User: What surface of this Leotiomycetes ribonuclease H does the nanobody cover?

Target: MVFVMRIYVDGGCRGNGKPGSIGAASAVFKYRAGRKRAWTTDLPESPLPTNQRAEITAIILALEQALLKYGRIQSNPRQGIPRLDVKIYSDSKYAIGCMTEWISKWRDNGWKNAAGKPVANRDLIMMASGLDG

Starting nanobody: QVQLQESGGGLVQPGGSLRLSCAASGFTISTHPMYWVRQAPEKGLEWVSTIIIILGNIYYADSVKGRFTVSRDNAKNTLYLQMNSLKPEDAAQYYCAKTSFRGFRIESFYRGQGTQVTVSS

Modelled complex:
């Protein structure tokens, strides 16, 4: 049996990296028959919230909630452990690029950008990458 | 090779306490989500707790909230379940477990042999 989770993520930040900025992230699970479940989290005050950090945090929140839901699934002893596919939908080109196009390169080069400096937001991107193996 | 070994189970009276241990090898517990699950005779697995590395959150089933506490010792690569105020309905074989998560897909679910918790007056 394969479970498919469709999760729509969004993140936003007021003040975008300035002192006093406030960031939040959301993940909306979309089920059959139009049912939805939503989770939110605030970004910590430090490092200062930005839109980009909120967008990556939303992906992390989605993966966290998917793992929680998977852990609550009881297996039938005769059928084994169910498989889980997670489909994350984001309107952030930055977040999609981080998680699909750039991440394997960064894993291979020690998380350095083209200038040889640490990749921006690598703390969050590494967290998301660790959950995806 | 991934291996999980649970220990610390035993017989306890209602209201008593036990601390379960889950020694892990073949992977680092600090970088993976971990689960505690339990199984009573002739029943399916029941989720007890999940520790998630992102944000440091630990989640519990409603039936154990306030009574059970998950912790870990990263230096010993060991996960713990502190069980207080035990009830007869907590009697079960307890397992720690780990998933294998690749490309937004969970492909496997590893657990140890379990450790038996018995609650009787």
């Amino acid at each position: 049996m394969v479970f498919v989770m469709r999760i729509y993520v969004d993140g936003g930040c007021r003040g975008n990296g300035k002192p006093g900025s406030i960031g939040a992230a959301s993940a909306v699970f979309k089920y059959r028959a139009g049912r939805k479940r939503a989770w939110t989290t605030d970004l910590p005050e430090s490092p200062l919230p930005t839109n980009q950090r909120a967008e990556i945090t939303a992906i992390i929140l989605a993966l966290e909630q998917a793992l929680l839901k998977y852990g609550r699934i009881q297996s039938n002893p005769r059928q084994g452990i169910p498989r889980l596919d997670v489909k994350i939908y984001s309107d952030s080109k930055y977040a999609i690029g981080c998680m699909t196009e750039w991440i394997s390169k960064w894993r291979d080069n020690g998380w350095k950008n083209a200038a040889g400096k640490p990749v921006a937001n690598r703390d969050l991107i590494m967290m998301a990458s660790g959950l995806d193996g | 090779q991934v291996q999980l070994q649970e220990s610390g189970g035993g017989l306890v009276q209602p209201g008593g306490s036990l601390r379960l241990s889950c020694a892990a090898s073949g992977f680092t517990i600090s970088t993976h989500p971990m689960y505690w699950v339990r199984q009573a005779p002739e029943k399916g697995l029941e989720w007890v707790s999940t520790i998630i590395i992102i944000l440091g959150n630990i989640y519990y089933a409603d039936s154990v909230k306030g009574r059970f506490t998950v912790s870990r010792d990263n230096a010993k690569n060991t996960l713990y379940l502190q069980m207080n105020s035990l009830k007869p309905e907590d009697a079960a074989q307890y397992y720690c477990a780990k998933t294998s998560f690749r490309g937004f897909r969970i492909e496997s679910f590893y657990r140890g042999q379990g450790t038996q918790v018995t609650v009787s007056s």

Advisor: It covers a largely hydrophobic face of the target helix running through L63, L67 and Y70, the neighbouring strand around V86, and a stretch near the C-terminus. Every structure and binding outcome here is computed rather than measured. Numbering is sequential along each chain and follows no antibody scheme.

User: Is binding impaired by I54V?

Advisor: No, it's predicted to be preserved. The smaller CDR2 side chain still reaches target I60 and M127 and also meets L131. The starting nanobody remains the best design so far.

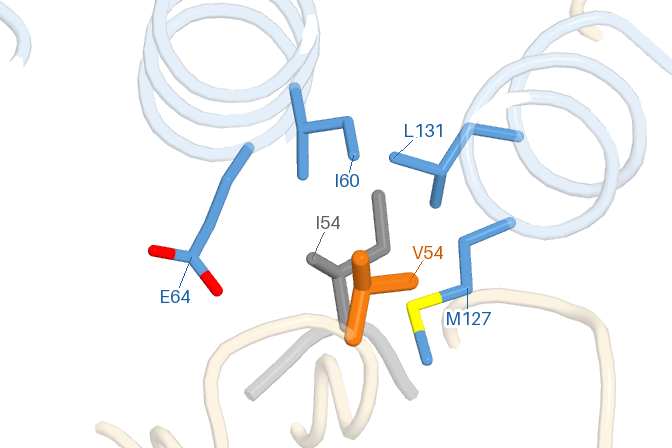
I54V beside target I60, M127 and L131, with the old side chain gray, the new one orange and target residues blue. These views use one predicted model apiece and draw its polar contacts as dashes; the text counts only contacts that most of the models share.

User: Summarise the binding consequence of F104G+F109Y.

Advisor: Essentially unaltered predicted binding, so neither is kept. In CDR3, glycine gives up packing against target L63, V86 and I88 but retains the backbone hydrogen bond to V86. Binder Y109 stays on target Y70 and trades I81 for Q74. New contacts from binder R105 and E107 may offset the missing ring.

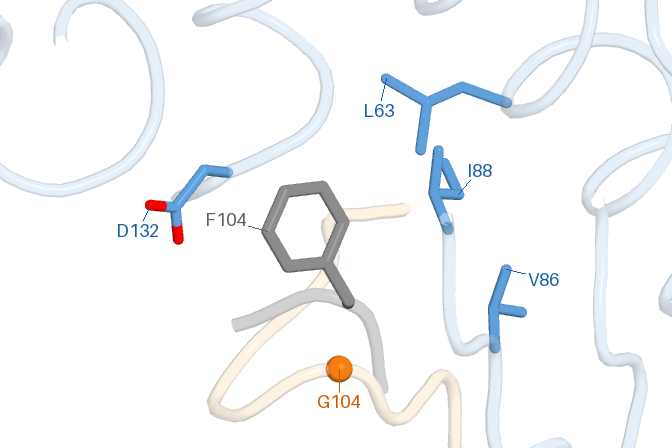
F104G with target L63, V86 and I88.

User: Claim: F104Y binds better than the best design so far. Agree or disagree?

Advisor: Disagree; it's modelled as about equal and isn't adopted. Tyrosine makes the same contacts with target L63, V86 and I88, suggesting that its hydroxyl is tolerated but adds little.

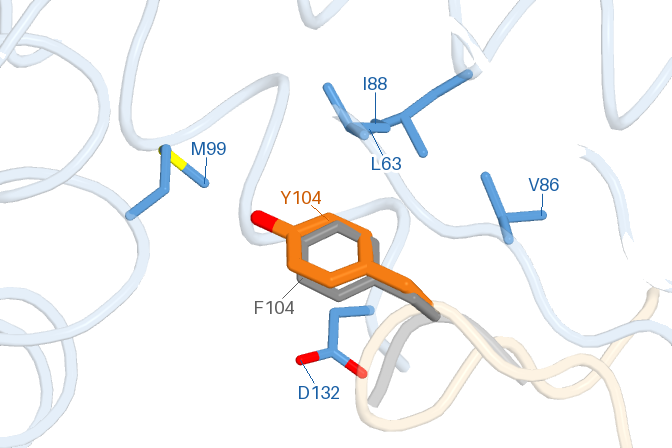
F104Y with target L63, V86, I88 and M99.

User: What's the binding outcome of F109Y alone?

Advisor: No meaningful shift is predicted. Either ring rests against target Y70 and I81, and the binder keeps F109.

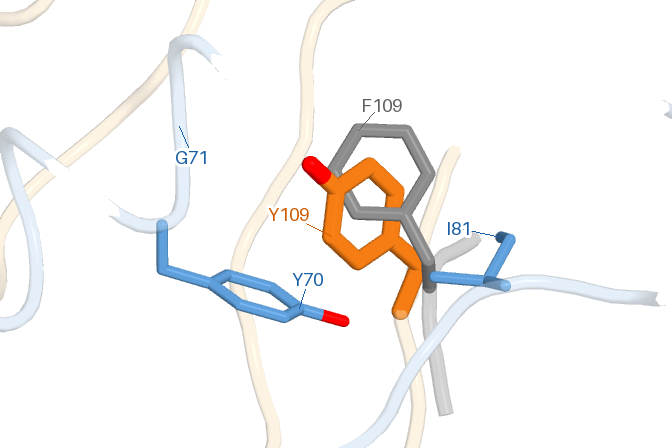
F109Y with target Y70, G71 and I81.

User: Would I54F strengthen the binder's grip?

Advisor: Yes, it strengthens predicted binding. Phenylalanine keeps target I60 and M127 and adds E64, plausibly covering more of the helix than isoleucine or valine can. Elsewhere, binder Y59 gains a hydrogen bond to target Q65, while binder F109 leaves target Y70. This becomes the best design so far.

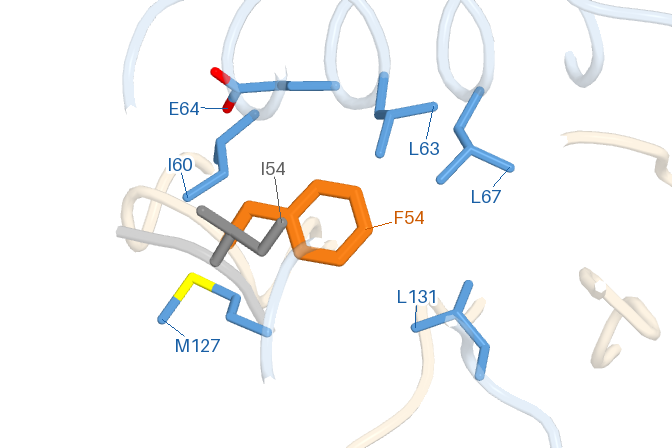
I54F with target I60, E64 and M127.

User: Is binding impaired by Y35L+I106Y?

Advisor: Yes, it's predicted to be impaired, and both are dropped. Beforehand, Y35 in CDR1 hydrogen-bonds to the backbone of target L67, and I106 in CDR3 nestles among target L67, Y70 and L84. Leucine's side chain cannot make that bond, and tyrosine may crowd the isoleucine's site. The variant can't be placed reliably, however, and neither substitution is isolated.

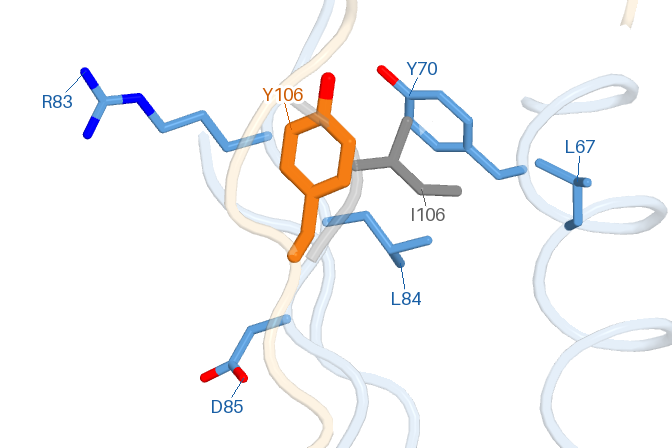
I106Y with target L67, Y70 and L84.

User: Summarise what P33A does to binding.

Advisor: Enhanced predicted binding, so it joins I54F. This CDR1 position keeps target L67 and loses L131, while binder I52, I106 and E107 pick up target L67, A66 and R83, respectively. Removing the rigid proline may let the loops settle more closely.

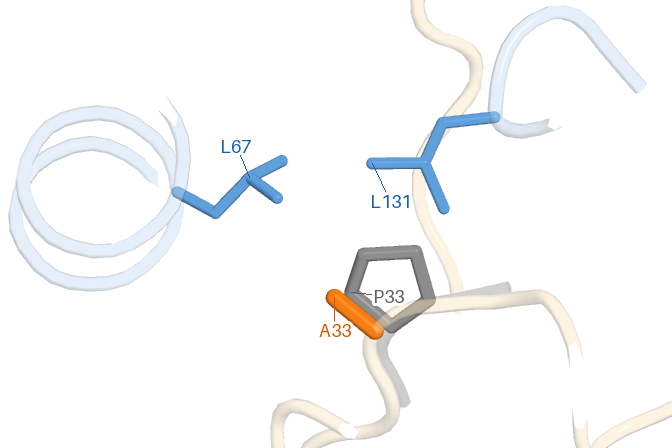
P33A with target L67 and L131.

User: Claim: I52R+T99W makes a better binder. Agree or disagree?

Advisor: Disagree; it's predicted to bind far worse and is discarded. I52 in CDR2 ordinarily lies against target E64, L67 and L68, and T99 in CDR3 against target Y70. A charge beside leucines or an oversized ring could each be costly, but the variant yields no dependable structure to show which.

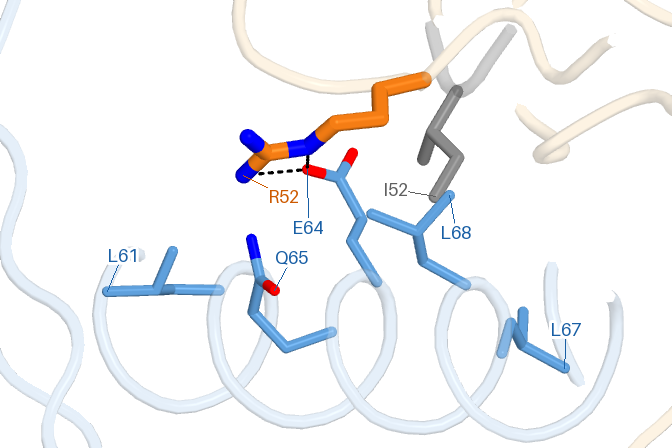
I52R with target E64, L67 and L68.

User: What's the binding outcome of S108W?

Advisor: A large predicted reduction, so serine stays. This CDR3 residue only grazes target Y70. Tryptophan may not fit there, though the variant's placement is too uncertain to confirm a clash.

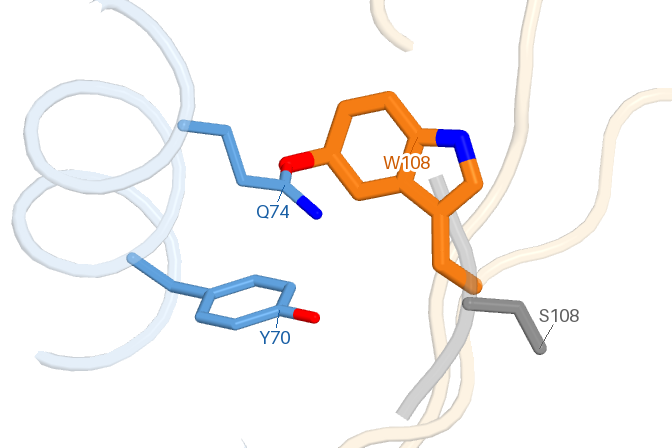
S108W with target Y70 and Q74.

User: Would E107S+S108G strengthen the grip?

Advisor: Yes, computed binding strengthens, and both are carried forward. Binder S107 touches target R83 as the glutamate did, while the binder's G108 backbone hydrogen-bonds to target Y70. Binder H32 also gains a bond to the backbone of target G133. Glycine's flexibility may help the loop fit, but the credit belongs to the pair.

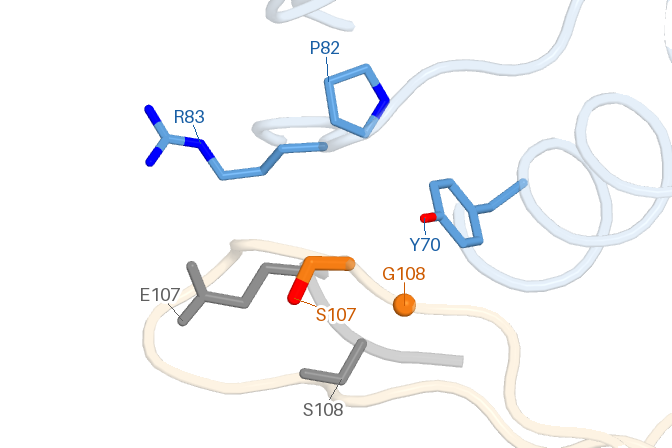
E107S+S108G with target Y70, P82 and R83.

User: Is binding impaired by F104M+F109I?

Advisor: Yes, severely in the prediction, so neither is kept. In the best design so far, binder F104 sits among target I59, L63, V86, I88 and M99. Methionine retains only I88 and M99 and loses the backbone bond to V86. Binder residue 109 moves from target Q74 to Y70, and the whole nanobody shifts. Loosened strand pairing is a possible cause, though either substitution could be responsible.

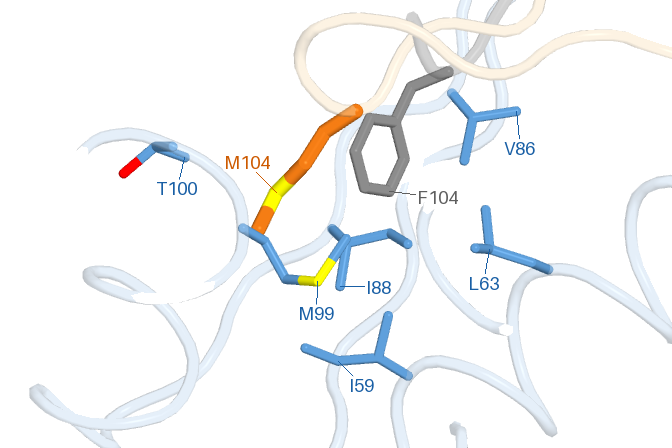
F104M with target I59, L63, V86, I88 and M99.

User: Summarise the binding consequence of I52G.

Advisor: Greatly reduced predicted binding, so isoleucine stays. Glycine gives up target L67 and L68 and scarcely reaches E64. A new backbone bond from binder I53 to target E64 apparently cannot replace that hydrophobic packing.

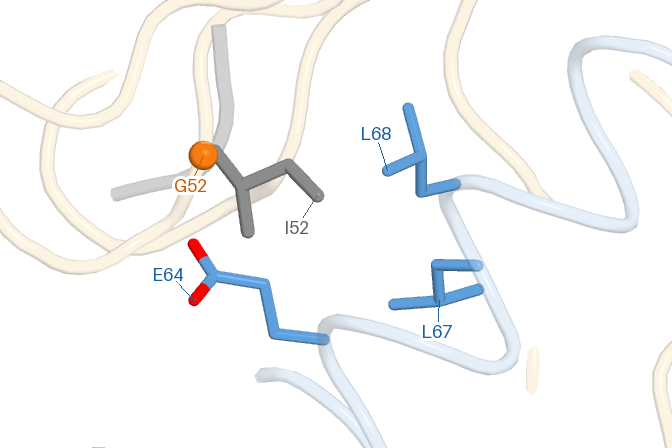
I52G with target E64, L67 and L68.

User: Claim: G108I improves on the best design so far. Agree or disagree?

Advisor: Disagree; modelled binding is far worse, and glycine stays. The backbone bond to target Y70 disappears, isoleucine finds no stable contact, and the nanobody changes position. Together with S108W, this trial suggests that the loop cannot accommodate bulk here.

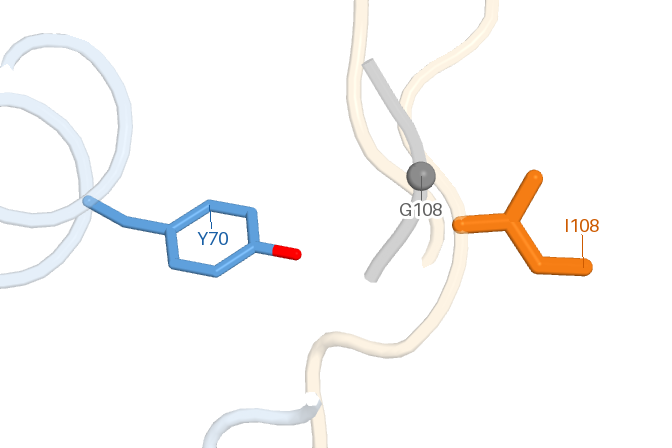
G108I with target Y70.

User: What's the binding outcome of F101Y?

Advisor: A predicted improvement, and it's adopted. At this CDR3 position, phenylalanine by now contacts only target L63. Tyrosine keeps that contact, extends across target A128, S129 and G130, and hydrogen-bonds to the A128 backbone. Its hydroxyl probably finds a free carbonyl at the helix end.

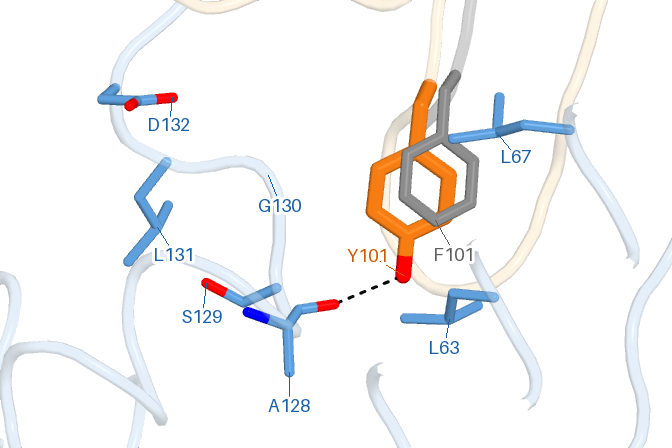
F101Y with target L63, A128, S129 and G130.

User: Would F104V tighten the grip?

Advisor: No, it greatly weakens the predicted grip and is dropped. Valine keeps its packing and backbone bond with target V86 but loses I59, L63, I88 and M99, so it seems too short for the pocket. Size alone doesn't explain why F104G+F109Y is tolerated, though. That trial uses the starting design, where the ring's contacts are less extensive and may matter less.

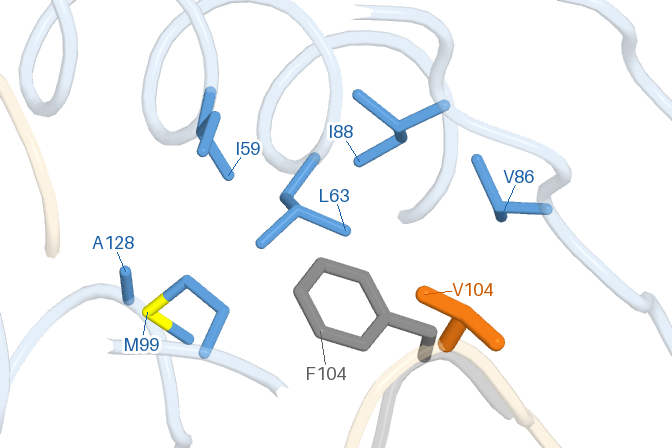
F104V with target I59, L63, V86, I88 and M99.

User: Is binding impaired by Y101W?

Advisor: Yes, it's expected to be impaired, so tyrosine stays. Tryptophan keeps target L63, G130 and the bond to the A128 backbone, and adds L67, but no longer packs against A128 and S129. The larger ring may match the helix end less well.

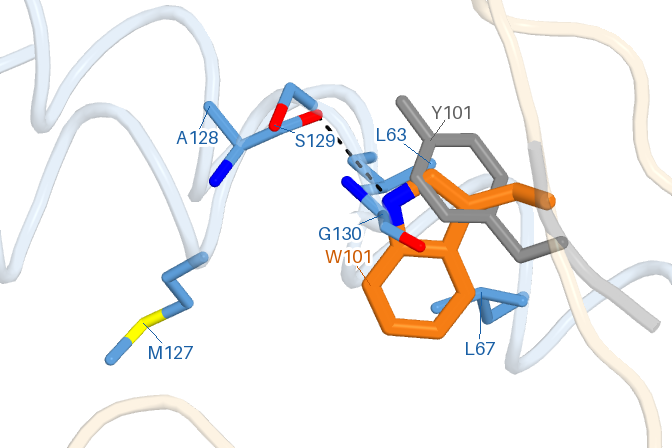
Y101W with target L63, L67, A128, S129 and G130.

User: Which design is best overall?

Advisor: The one carrying P33A+I54F+F101Y+E107S+S108G. It's predicted to bind far better than the start, with a confidently modelled interface.

Its sequence is: QVQLQESGGGLVQPGGSLRLSCAASGFTISTHAMYWVRQAPEKGLEWVSTIIIFLGNIYYADSVKGRFTVSRDNAKNTLYLQMNSLKPEDAAQYYCAKTSYRGFRISGFYRGQGTQVTVSS

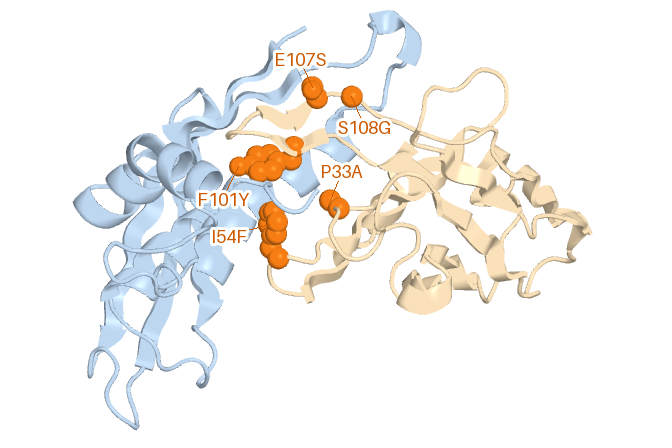
The whole final complex, with the target pale blue, the binder pale orange and side chains that differ from the start as orange spheres.

User: What does this target want from a binder?

Advisor: The predictions favor hydrophobic cover along the target helix from I60 to L68, supplied by a small alanine at binder position 33, isoleucine at 52 and phenylalanine at 54. Binder Y35, N57 and Y59 add hydrogen bonds to that helix, though their separate contributions are untested.

In CDR3, they favor backbone pairing of binder 104 and 106 with target V86 and L84, with an aromatic ring at 104 filling the adjacent pocket and isoleucine retained at 106. Tyrosine suits binder 101, where it both packs and hydrogen-bonds, and serine with glycine suits 107 and 108, where the backbone meets target Y70.

They argue against bulk at binder 108, stripping the side chain from 52, valine at 104 and tryptophan at 101. Y35L+I106Y, I52R+T99W and F104M+F109I are disfavored as pairs.